A Series of Antibody Mutants Against a Beta-Galactosidase Domain

The target was the C-terminal domain of a Paenibacillus beta-galactosidase: MQSRLPAGVTAQLRTDGDSDYVFLLNFSGAVARVELDQNGYVDVESGKVVTGQVELPVNGAYILRRNANTVQK

The starting design was an antibody Fv: VH: QVQLVQSGAEVRKPGASTKVSCKASGYTSLYSLTHWVRQAPGQGLEWMGIIVLLDVPATYAQKLQGRVTMTRDTSTSTVYMELSSLRSEDTAVYYCARSPYRSSYHLSIFQYWGQGTLVTVSS VL: QSVLTQPSSVSGTPGQRVTISCSGSSSNIGSNYVNWYQQLPGTAPKLLIYGNNKRPSGVPDRFSGSKSGTSASLAISGLQSEDEADYYCAALDSSLKAAVFGGGTKLTVL

Predicted structure:
């Protein structure tokens, strides 16, 4: 997870042993763009893979999940 | 459909603590954003803070910083709000409120509300 | 004091249109979505309007919201006796990283 975040965006990290979670919360009042420093994240709402840059809408949030084993084939 | 059921009314003395529970049914709490809002008798709504997944750091209202702690128990789909060093002005109905996870509007919407828990602080 | 300013009360008669104002600043209403909550006597608040002007399922279209600059407005047309309640505006505040409420408006239906 990138340690530098846009102003007004917070990230909270959690693991349950099998999965890693990133909670991105956008308090900024503007659309915010966050760089992901890892592959393999999935948006828990849609089930879609999220890579590279994620765009948080105004007052939006993303909850991203990644398996502890991220080797992709 | 989400239903939030809160613990029962409490009477506390000044200086004590209270811990109010909020249990969700029909919804996994792993992804919920839970807000706590209180309302003193005859007064308006006051936001207290928000908790996200599994005891991750919450954001609290500045006036309550240092006295409020929010936690959760994922095995029971329950979140908790604990308020310490109680004073008479903490007498209020305490509500939990949740939004379903959505990528937009998620932080600002209180769609589901618990029934409220009256906490009375009297000497 | 509440961060968002609402009138303490408004009144109307059945069938009228009433409006409830909500005044804030650039850090809350000016940059963030406004939501409205209805609180009937003795009950928990209920989401009435979200995203400035959107209605959740089950809220009649006689309730409408709008936003201009740092102010928001809730309009209730075709006023009915069951609309008698307290109404709160709310928004995130980007400076506080918090949700903020208006002080509430008591609507009386005469």
């Amino acid at each position: 997870m990138q340690s530098r975040l846009p102003a007004g965006v917070t990230a909270q990290l959690r693991t349950d042993g099998d999965s890693d979670y990133v909670f991105l919360l956008n308090f900024s009042g503007a659309v915010a763009r966050v760089e992901l420093d890892q592959n393999g994240y999935v948006d828990v709402e849609s089930g879609k893979v999220v890579t590279g840059q994620v765009e948080l809408p105004v007052n939006g949030a993303y909850i991203l999940r990644r398996n502890a084993n991220t080797v992709q084939k | 459909q989400v239903q939030l059921v809160q613990s029962g009314a409490e009477v506390r003395k000044p200086g004590a603590s209270t811990k109010v529970s909020c249990k969700a049914s029909g919804y996994t709490s792993l992804y919920s954003l839970t807000h706590w809002v209180r309302q003193a008798p005859g007064q308006g709504l006051e936001w207290m803070g928000i908790i996200v997944l599994l005891d991750v750091p919450a954001t609290y209202a500045q006036k309550l910083q240092g006295r409020v702690t929010m936690t959760r128990d994922t095995s029971t789909s329950t979140v908790y709000m604990e308020l310490s060093s109680l004073r008479s002005e903490d007498t209020a109905v305490y509500y939990c409120a949740r939004s379903p996870y959505r990528s937009s509007y998620h932080l600002s919407i209180f769609q589901y509300w618990g029934q409220g828990t009256l906490v009375t602080v009297s000497s | 004091q509440s961060v968002l300013t609402q009138p303490s009360s408004v009144s109307g008669t059945p069938g009228q249109r009433v409006t409830i104002s909500c005044s804030g600043s650039s850090s809350n209403i000016g940059s963030n979505y406004v939501n409205w909550y209805q609180q009937l006597p003795g009950t928990a608040p209920k989401l009435l309007i979200y995203g400035n002007n959107k209605r959740p399922s089950g809220v009649p279209d006689r309730f409408s919201g709008s936003k201009s600059g740092t102010s928001a407005s809730l309009a209730i047309s075709g006023l009915q006796s069951e609309d008698e309640a307290d109404y709160y505006c709310a928004a995130l505040d980007s400076s506080l990283k918090a949700a903020v409420f208006g002080g509430g408006t008591k609507l009386t239906v005469l």

Antibody residues are marked HC (heavy chain) or LC (light chain) and numbered sequentially along each chain; unmarked residues belong to the target. All structures and binding outcomes here were computed, and none was measured.

At the start, HC Leu107 in CDR-H3 lay against Leu25, Asn26, Phe27, Asn59 and Gly60, with a backbone hydrogen bond to Asn59. CDR-H3 also reached Glu45 and Ala61, CDR-H1 met Val44 and Ile63, and CDR-H2 met Arg14 and Phe23. The light chain gathered around Phe27, Ser28, Val58 and Asn59. Each mutant was built on the running best and compared with it.

Mutant 1. Here HC L107F raised predicted binding greatly. The phenylalanine kept the leucine's contacts and backbone hydrogen bond and also reached Ala61, while HC Ile50 gained Leu25 and HC Tyr101 lost Glu45. The larger, flat ring probably filled this partly hydrophobic site better. This became the running best.

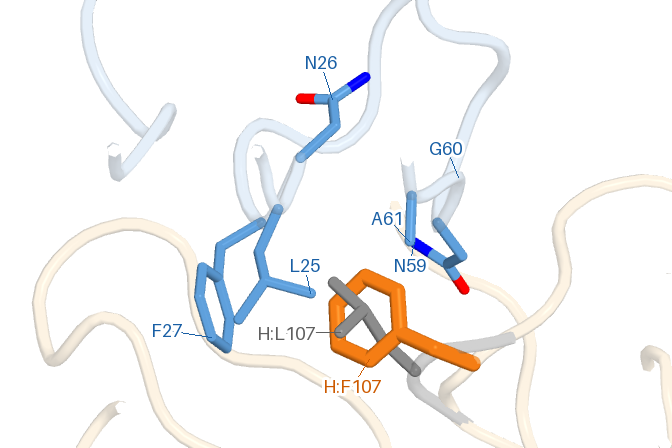
HC L107F beside Leu25, Phe27, Asn59 and Ala61, with the old side chain gray, the new one orange and target residues blue. In every panel, a dashed line is a polar contact in that particular model; the discussion ignores those that don't recur across predictions.

Mutant 2. Computed for HC V56W/F107V: much weaker binding. HC Val56 in CDR-H2 had rested against Tyr21 and Phe23, and the mutant could not be placed reliably on the target. Tryptophan may have crowded those rings, or valine may have underfilled the Leu25/Phe27 site. Both changes were dropped.

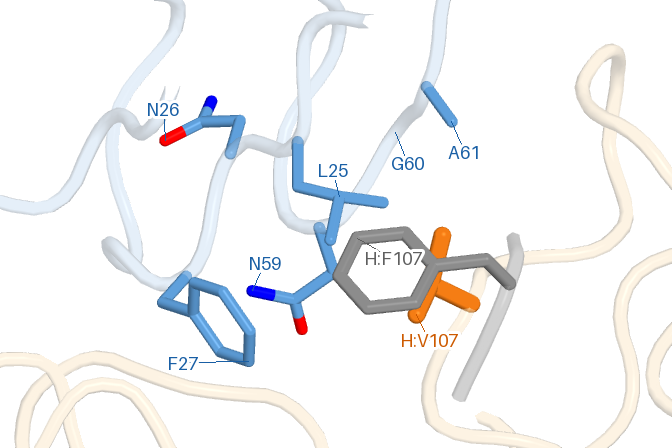
HC F107V with Leu25, Phe27, Asn59 and Ala61.

Mutant 3. With HC I50G and LC K97R, predicted affinity worsened sharply. HC Ile50 had touched Leu25, and LC Lys97 in CDR-L3 had lain along Thr10 and Phe27. Glycine removed a hydrophobic side chain, while arginine kept the charge on a broader tip. No dependable complex emerged to show which mattered, and neither was kept.

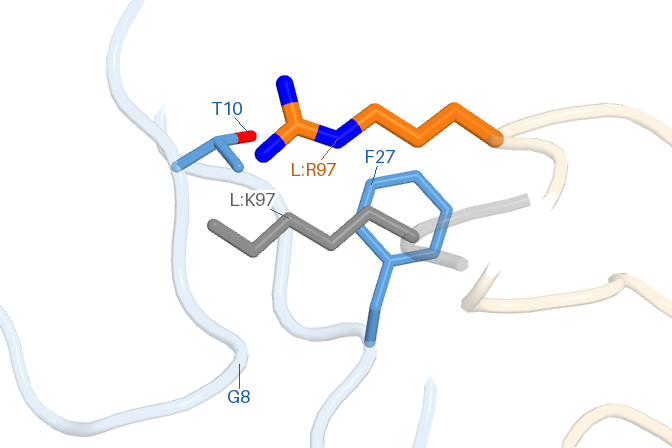
LC K97R with Gly8, Thr10 and Phe27.

Mutant 4. Here LC N32F kept predicted binding about steady. This CDR-L1 position traded hydrogen bonds to Asn59 and the Gly29 backbone for ring contacts with Phe27 and Gly29, and HC Ser108 picked up a hydrogen bond to Asn59. Gains and losses apparently balanced, and the asparagine stayed.

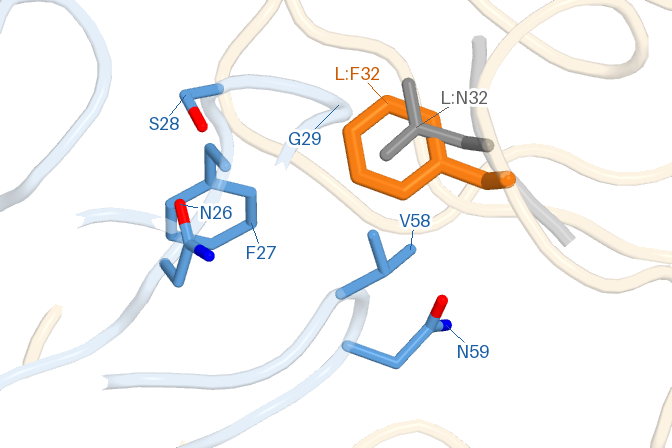
LC N32F with Phe27, Gly29 and Asn59.

Mutant 5. Computed for HC P57A: weaker binding. Alanine still touched Gln12, as proline had, but HC Val56 lost Tyr21 and HC Ile50 lost Leu25, while HC Tyr105 gained hydrogen bonds. Proline restricts the backbone, so it may have held CDR-H2 in a useful shape. It was retained.

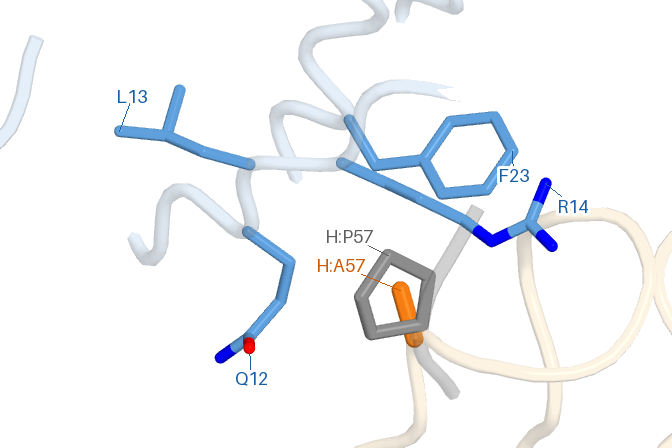
HC P57A with Gln12, Leu13, Arg14 and Phe23.

Mutant 6. For HC H106Y with LC N32E, modelled affinity fell steeply. HC His106 had only grazed Val58 and Asn59, while LC Asn32 had hydrogen-bonded to Gly29 and Asn59. Glutamate cannot donate hydrogen bonds as asparagine does, and tyrosine needs more room than histidine. The binding geometry was too uncertain to test either explanation, and both changes were discarded.

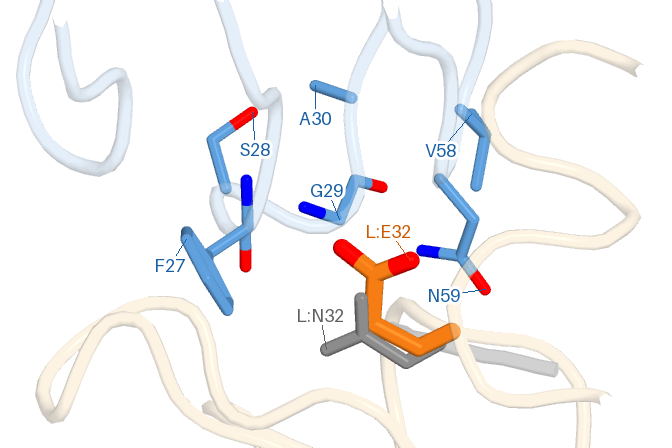
LC N32E, laid onto the earlier design's pose, with Phe27, Gly29 and Asn59.

Mutant 7. Here HC F107L with LC L92W lowered predicted binding greatly, leaving no reliable arrangement of the complex. Restoring leucine undid the change in mutant 1 and probably cost something. Tryptophan may also have been too bulky where LC Leu92 had fitted against Phe27 and Asn59. The running best stood.

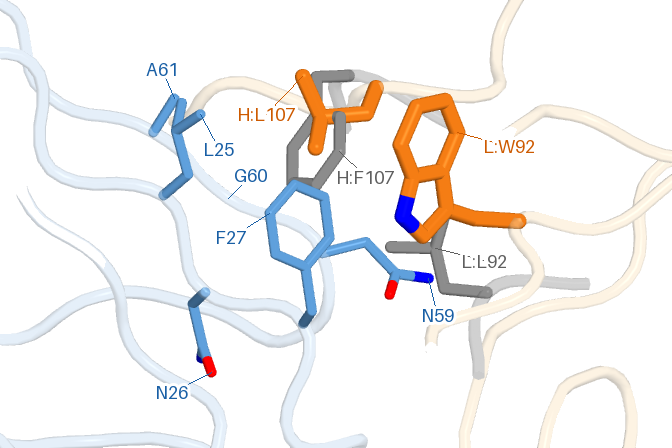
HC F107L and LC L92W with Leu25, Phe27 and Asn59.

Mutant 8. Computed for HC Y105F: essentially unaltered binding. Both rings merely brushed the stretch from Asn59 to Ala61, so the tyrosine hydroxyl seemed to contribute little. New contacts elsewhere, including HC Trp47 with Phe27, brought no net gain, and the change was not kept.

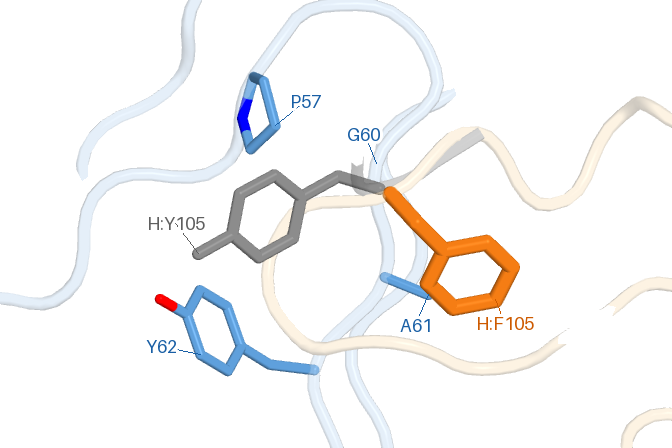
HC Y105F with Pro57, Gly60, Ala61 and Tyr62.

Mutant 9. With HC L33T, predicted affinity worsened markedly. The CDR-H1 leucine had sat against Phe23, which the shorter, more polar threonine scarcely reached. LC Tyr33 also lost its hold on Asn59. As a lone change, this suggested that Phe23 needed a hydrophobic partner of sufficient length. Leucine stayed.

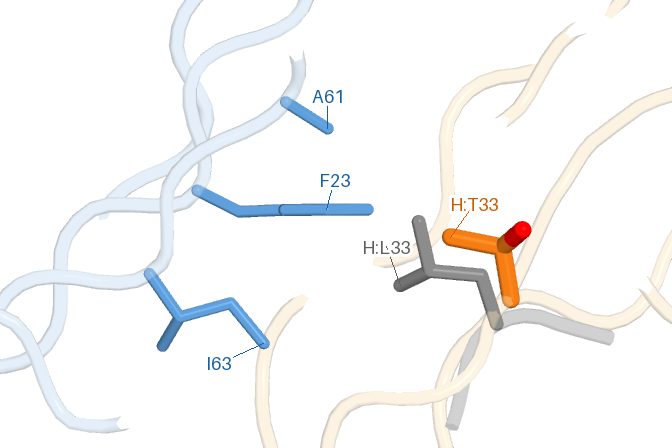
HC L33T with Phe23, Ala61 and Ile63.

Mutant 10. Here HC R102G with LC N32Y cut predicted binding severely, and no trustworthy placement was found. Glycine removed the arginine's contact with Glu45 and may have loosened CDR-H3. Phenylalanine had been tolerated at LC position 32, so ring size alone was an unlikely cause, though tyrosine's hydroxyl could have interfered. Neither change was kept.

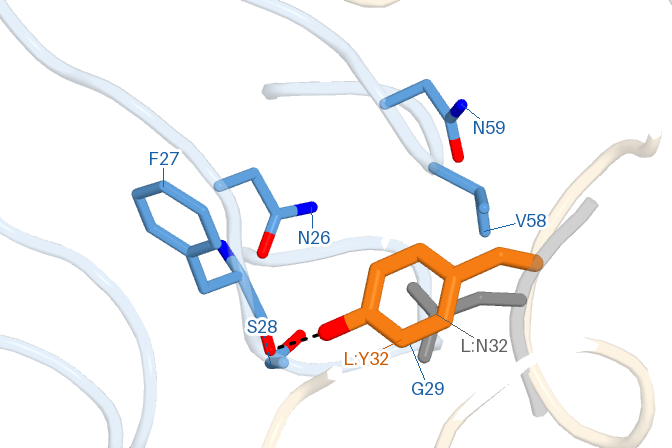
LC N32Y with Phe27, Gly29 and Asn59.

Mutant 11. Computed for HC S104K with LC S31G: tighter binding. HC Ser104 had made no lasting contact, whereas lysine formed a salt bridge with Asp43, lay against Tyr62 and made a backbone hydrogen bond with Ala61. The LC glycine eased away from Gly29, and LC Ser94 gained a backbone bond with Phe27. The lysine's reach and charge offered a plausible explanation, but its effect was not isolated. The pair entered the running best.

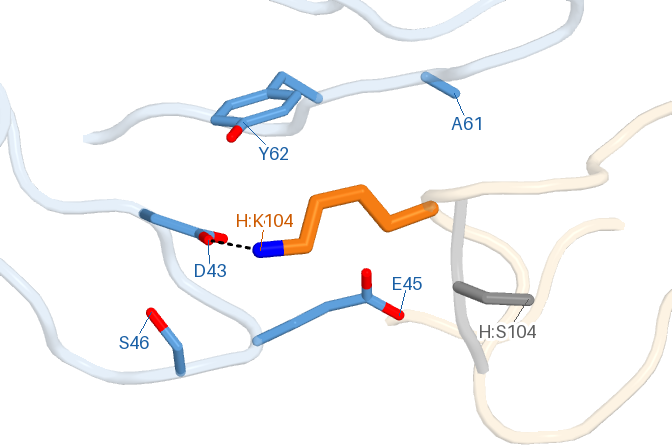
HC S104K, with the old binder laid onto the new pose, beside Asp43, Ala61 and Tyr62.

Mutant 12. For HC Y105R with LC G31P, modelled affinity was roughly maintained. HC position 105 exchanged contact with Pro57 for a backbone hydrogen bond with Ala61, and the LC proline touched Gly29. HC Tyr101 gained Ala61 and Tyr62, but CDR-H2 lost contacts with Tyr21 and Leu25. These shifts may have cancelled, and the running best stood.

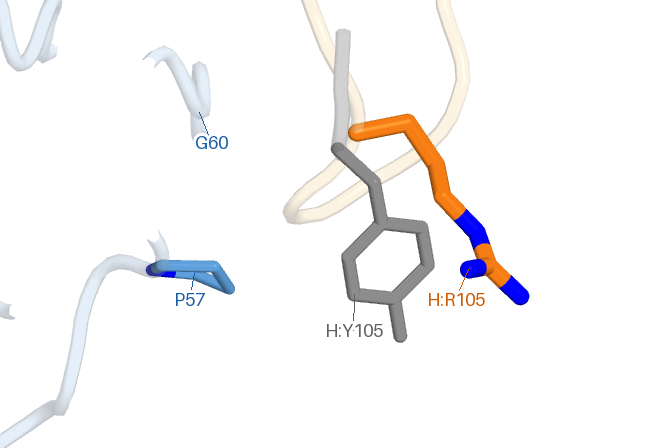
HC Y105R with Pro57 and Gly60.

Mutant 13. Here HC V52I/Y101F lowered predicted binding. Isoleucine kept Phe23 and added Ile63, while HC position 101 lost its faint contact with Glu45 and HC Thr59 lost Leu25. The contacts did not clearly explain the decline from such conservative changes. Both were dropped.

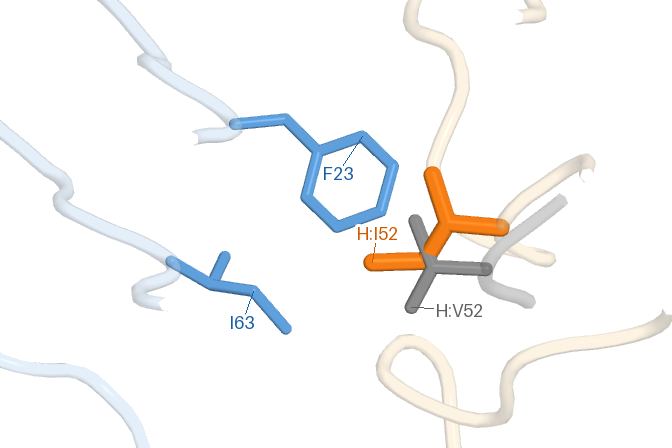
HC V52I with Phe23 and Ile63.

Mutant 14. Computed for HC K104T with LC Y33L: weaker binding. Both positions kept their backbone hydrogen bonds, but threonine lost the Asp43 salt bridge and the Tyr62 contact, and leucine lost the ring's contacts with Val58 and Asn59. The side chains of one or both evidently mattered, and the originals stayed.

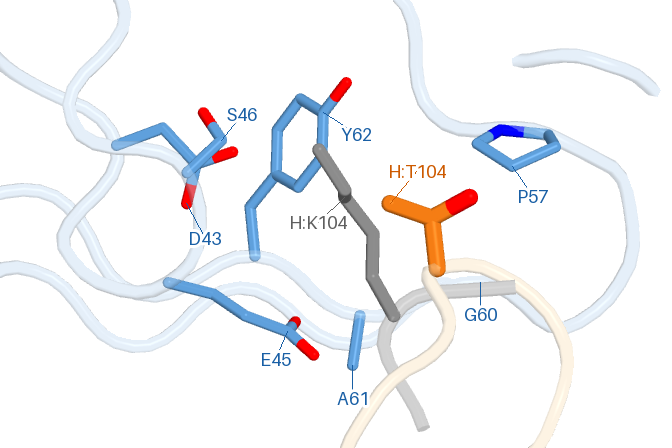
HC K104T with Asp43, Ala61 and Tyr62.

Mutant 15. With HC P57E and LC A99W, predicted affinity worsened greatly. Glutamate replaced proline's close fit against Gln12 and Leu13 with a backbone hydrogen bond to Gln12, while tryptophan made firmer contact with Phe27 than alanine had. HC Val56 lost Tyr21, as in mutant 5, consistent with proline shaping CDR-H2, though the tryptophan may have contributed to the decline. Neither was kept.

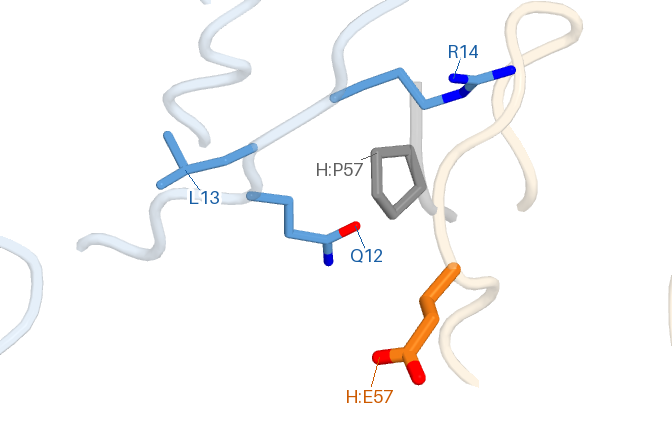
HC P57E with Gln12, Leu13 and Arg14.

Mutant 16. Here HC Y105G/S108D raised predicted binding. Aspartate hydrogen-bonded to Asn59 and sat against it, where serine had only skimmed it. Glycine gave up Pro57 and made a backbone bond with Ala61, although arginine had done likewise in mutant 12 without net benefit. HC Tyr31 and HC Leu54 gained Ile63, while HC Lys104 lost its salt bridge. A more flexible loop and a better hydrogen-bond acceptor may both have helped, and both changes were kept.

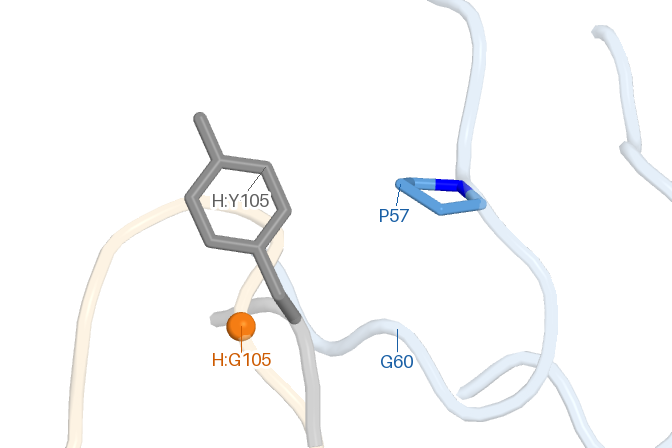
HC Y105G with Pro57 and Gly60.

Mutant 16 was the best design overall, carrying HC S104K/Y105G/L107F/S108D and LC S31G. It had a confidently modelled interface and was predicted to bind far better than the start.

Its sequence was: VH: QVQLVQSGAEVRKPGASTKVSCKASGYTSLYSLTHWVRQAPGQGLEWMGIIVLLDVPATYAQKLQGRVTMTRDTSTSTVYMELSSLRSEDTAVYYCARSPYRSKGHFDIFQYWGQGTLVTVSS VL: QSVLTQPSSVSGTPGQRVTISCSGSSSNIGGNYVNWYQQLPGTAPKLLIYGNNKRPSGVPDRFSGSKSGTSASLAISGLQSEDEADYYCAALDSSLKAAVFGGGTKLTVL

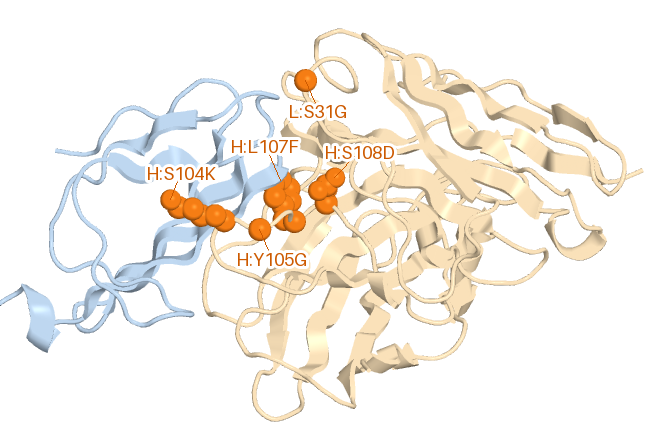
The whole final complex, with the target pale blue, the binder pale orange and side chains that differ from the start as orange spheres.

On this target, the predictions favored an aromatic ring at HC position 107, set among Leu25, Phe27 and Asn59 to Ala61, with LC Leu92 and LC Lys97 flanking Phe27. They also favored hydrophobic cover for Phe23, especially from HC Leu33, alongside HC Val52 and HC Val56, and a proline at HC position 57 beside Gln12.

The preferred CDR-H3 made backbone hydrogen bonds to Asn59 and Ala61. It placed a long lysine at position 104 against Tyr62, glycine at 105 and aspartate at 108 facing Asn59, where LC Tyr33 also lay. These preferences came from paired changes, and the lysine's salt bridge to Asp43 appeared dispensable.

The clearest things to avoid were a short polar residue at HC position 33, loss of HC Pro57 and a smaller side chain at HC position 107. Every mutant that introduced tryptophan was also predicted to bind far worse, though always with a second change present. Extra bulk or an added contact did not by itself ensure better predicted binding.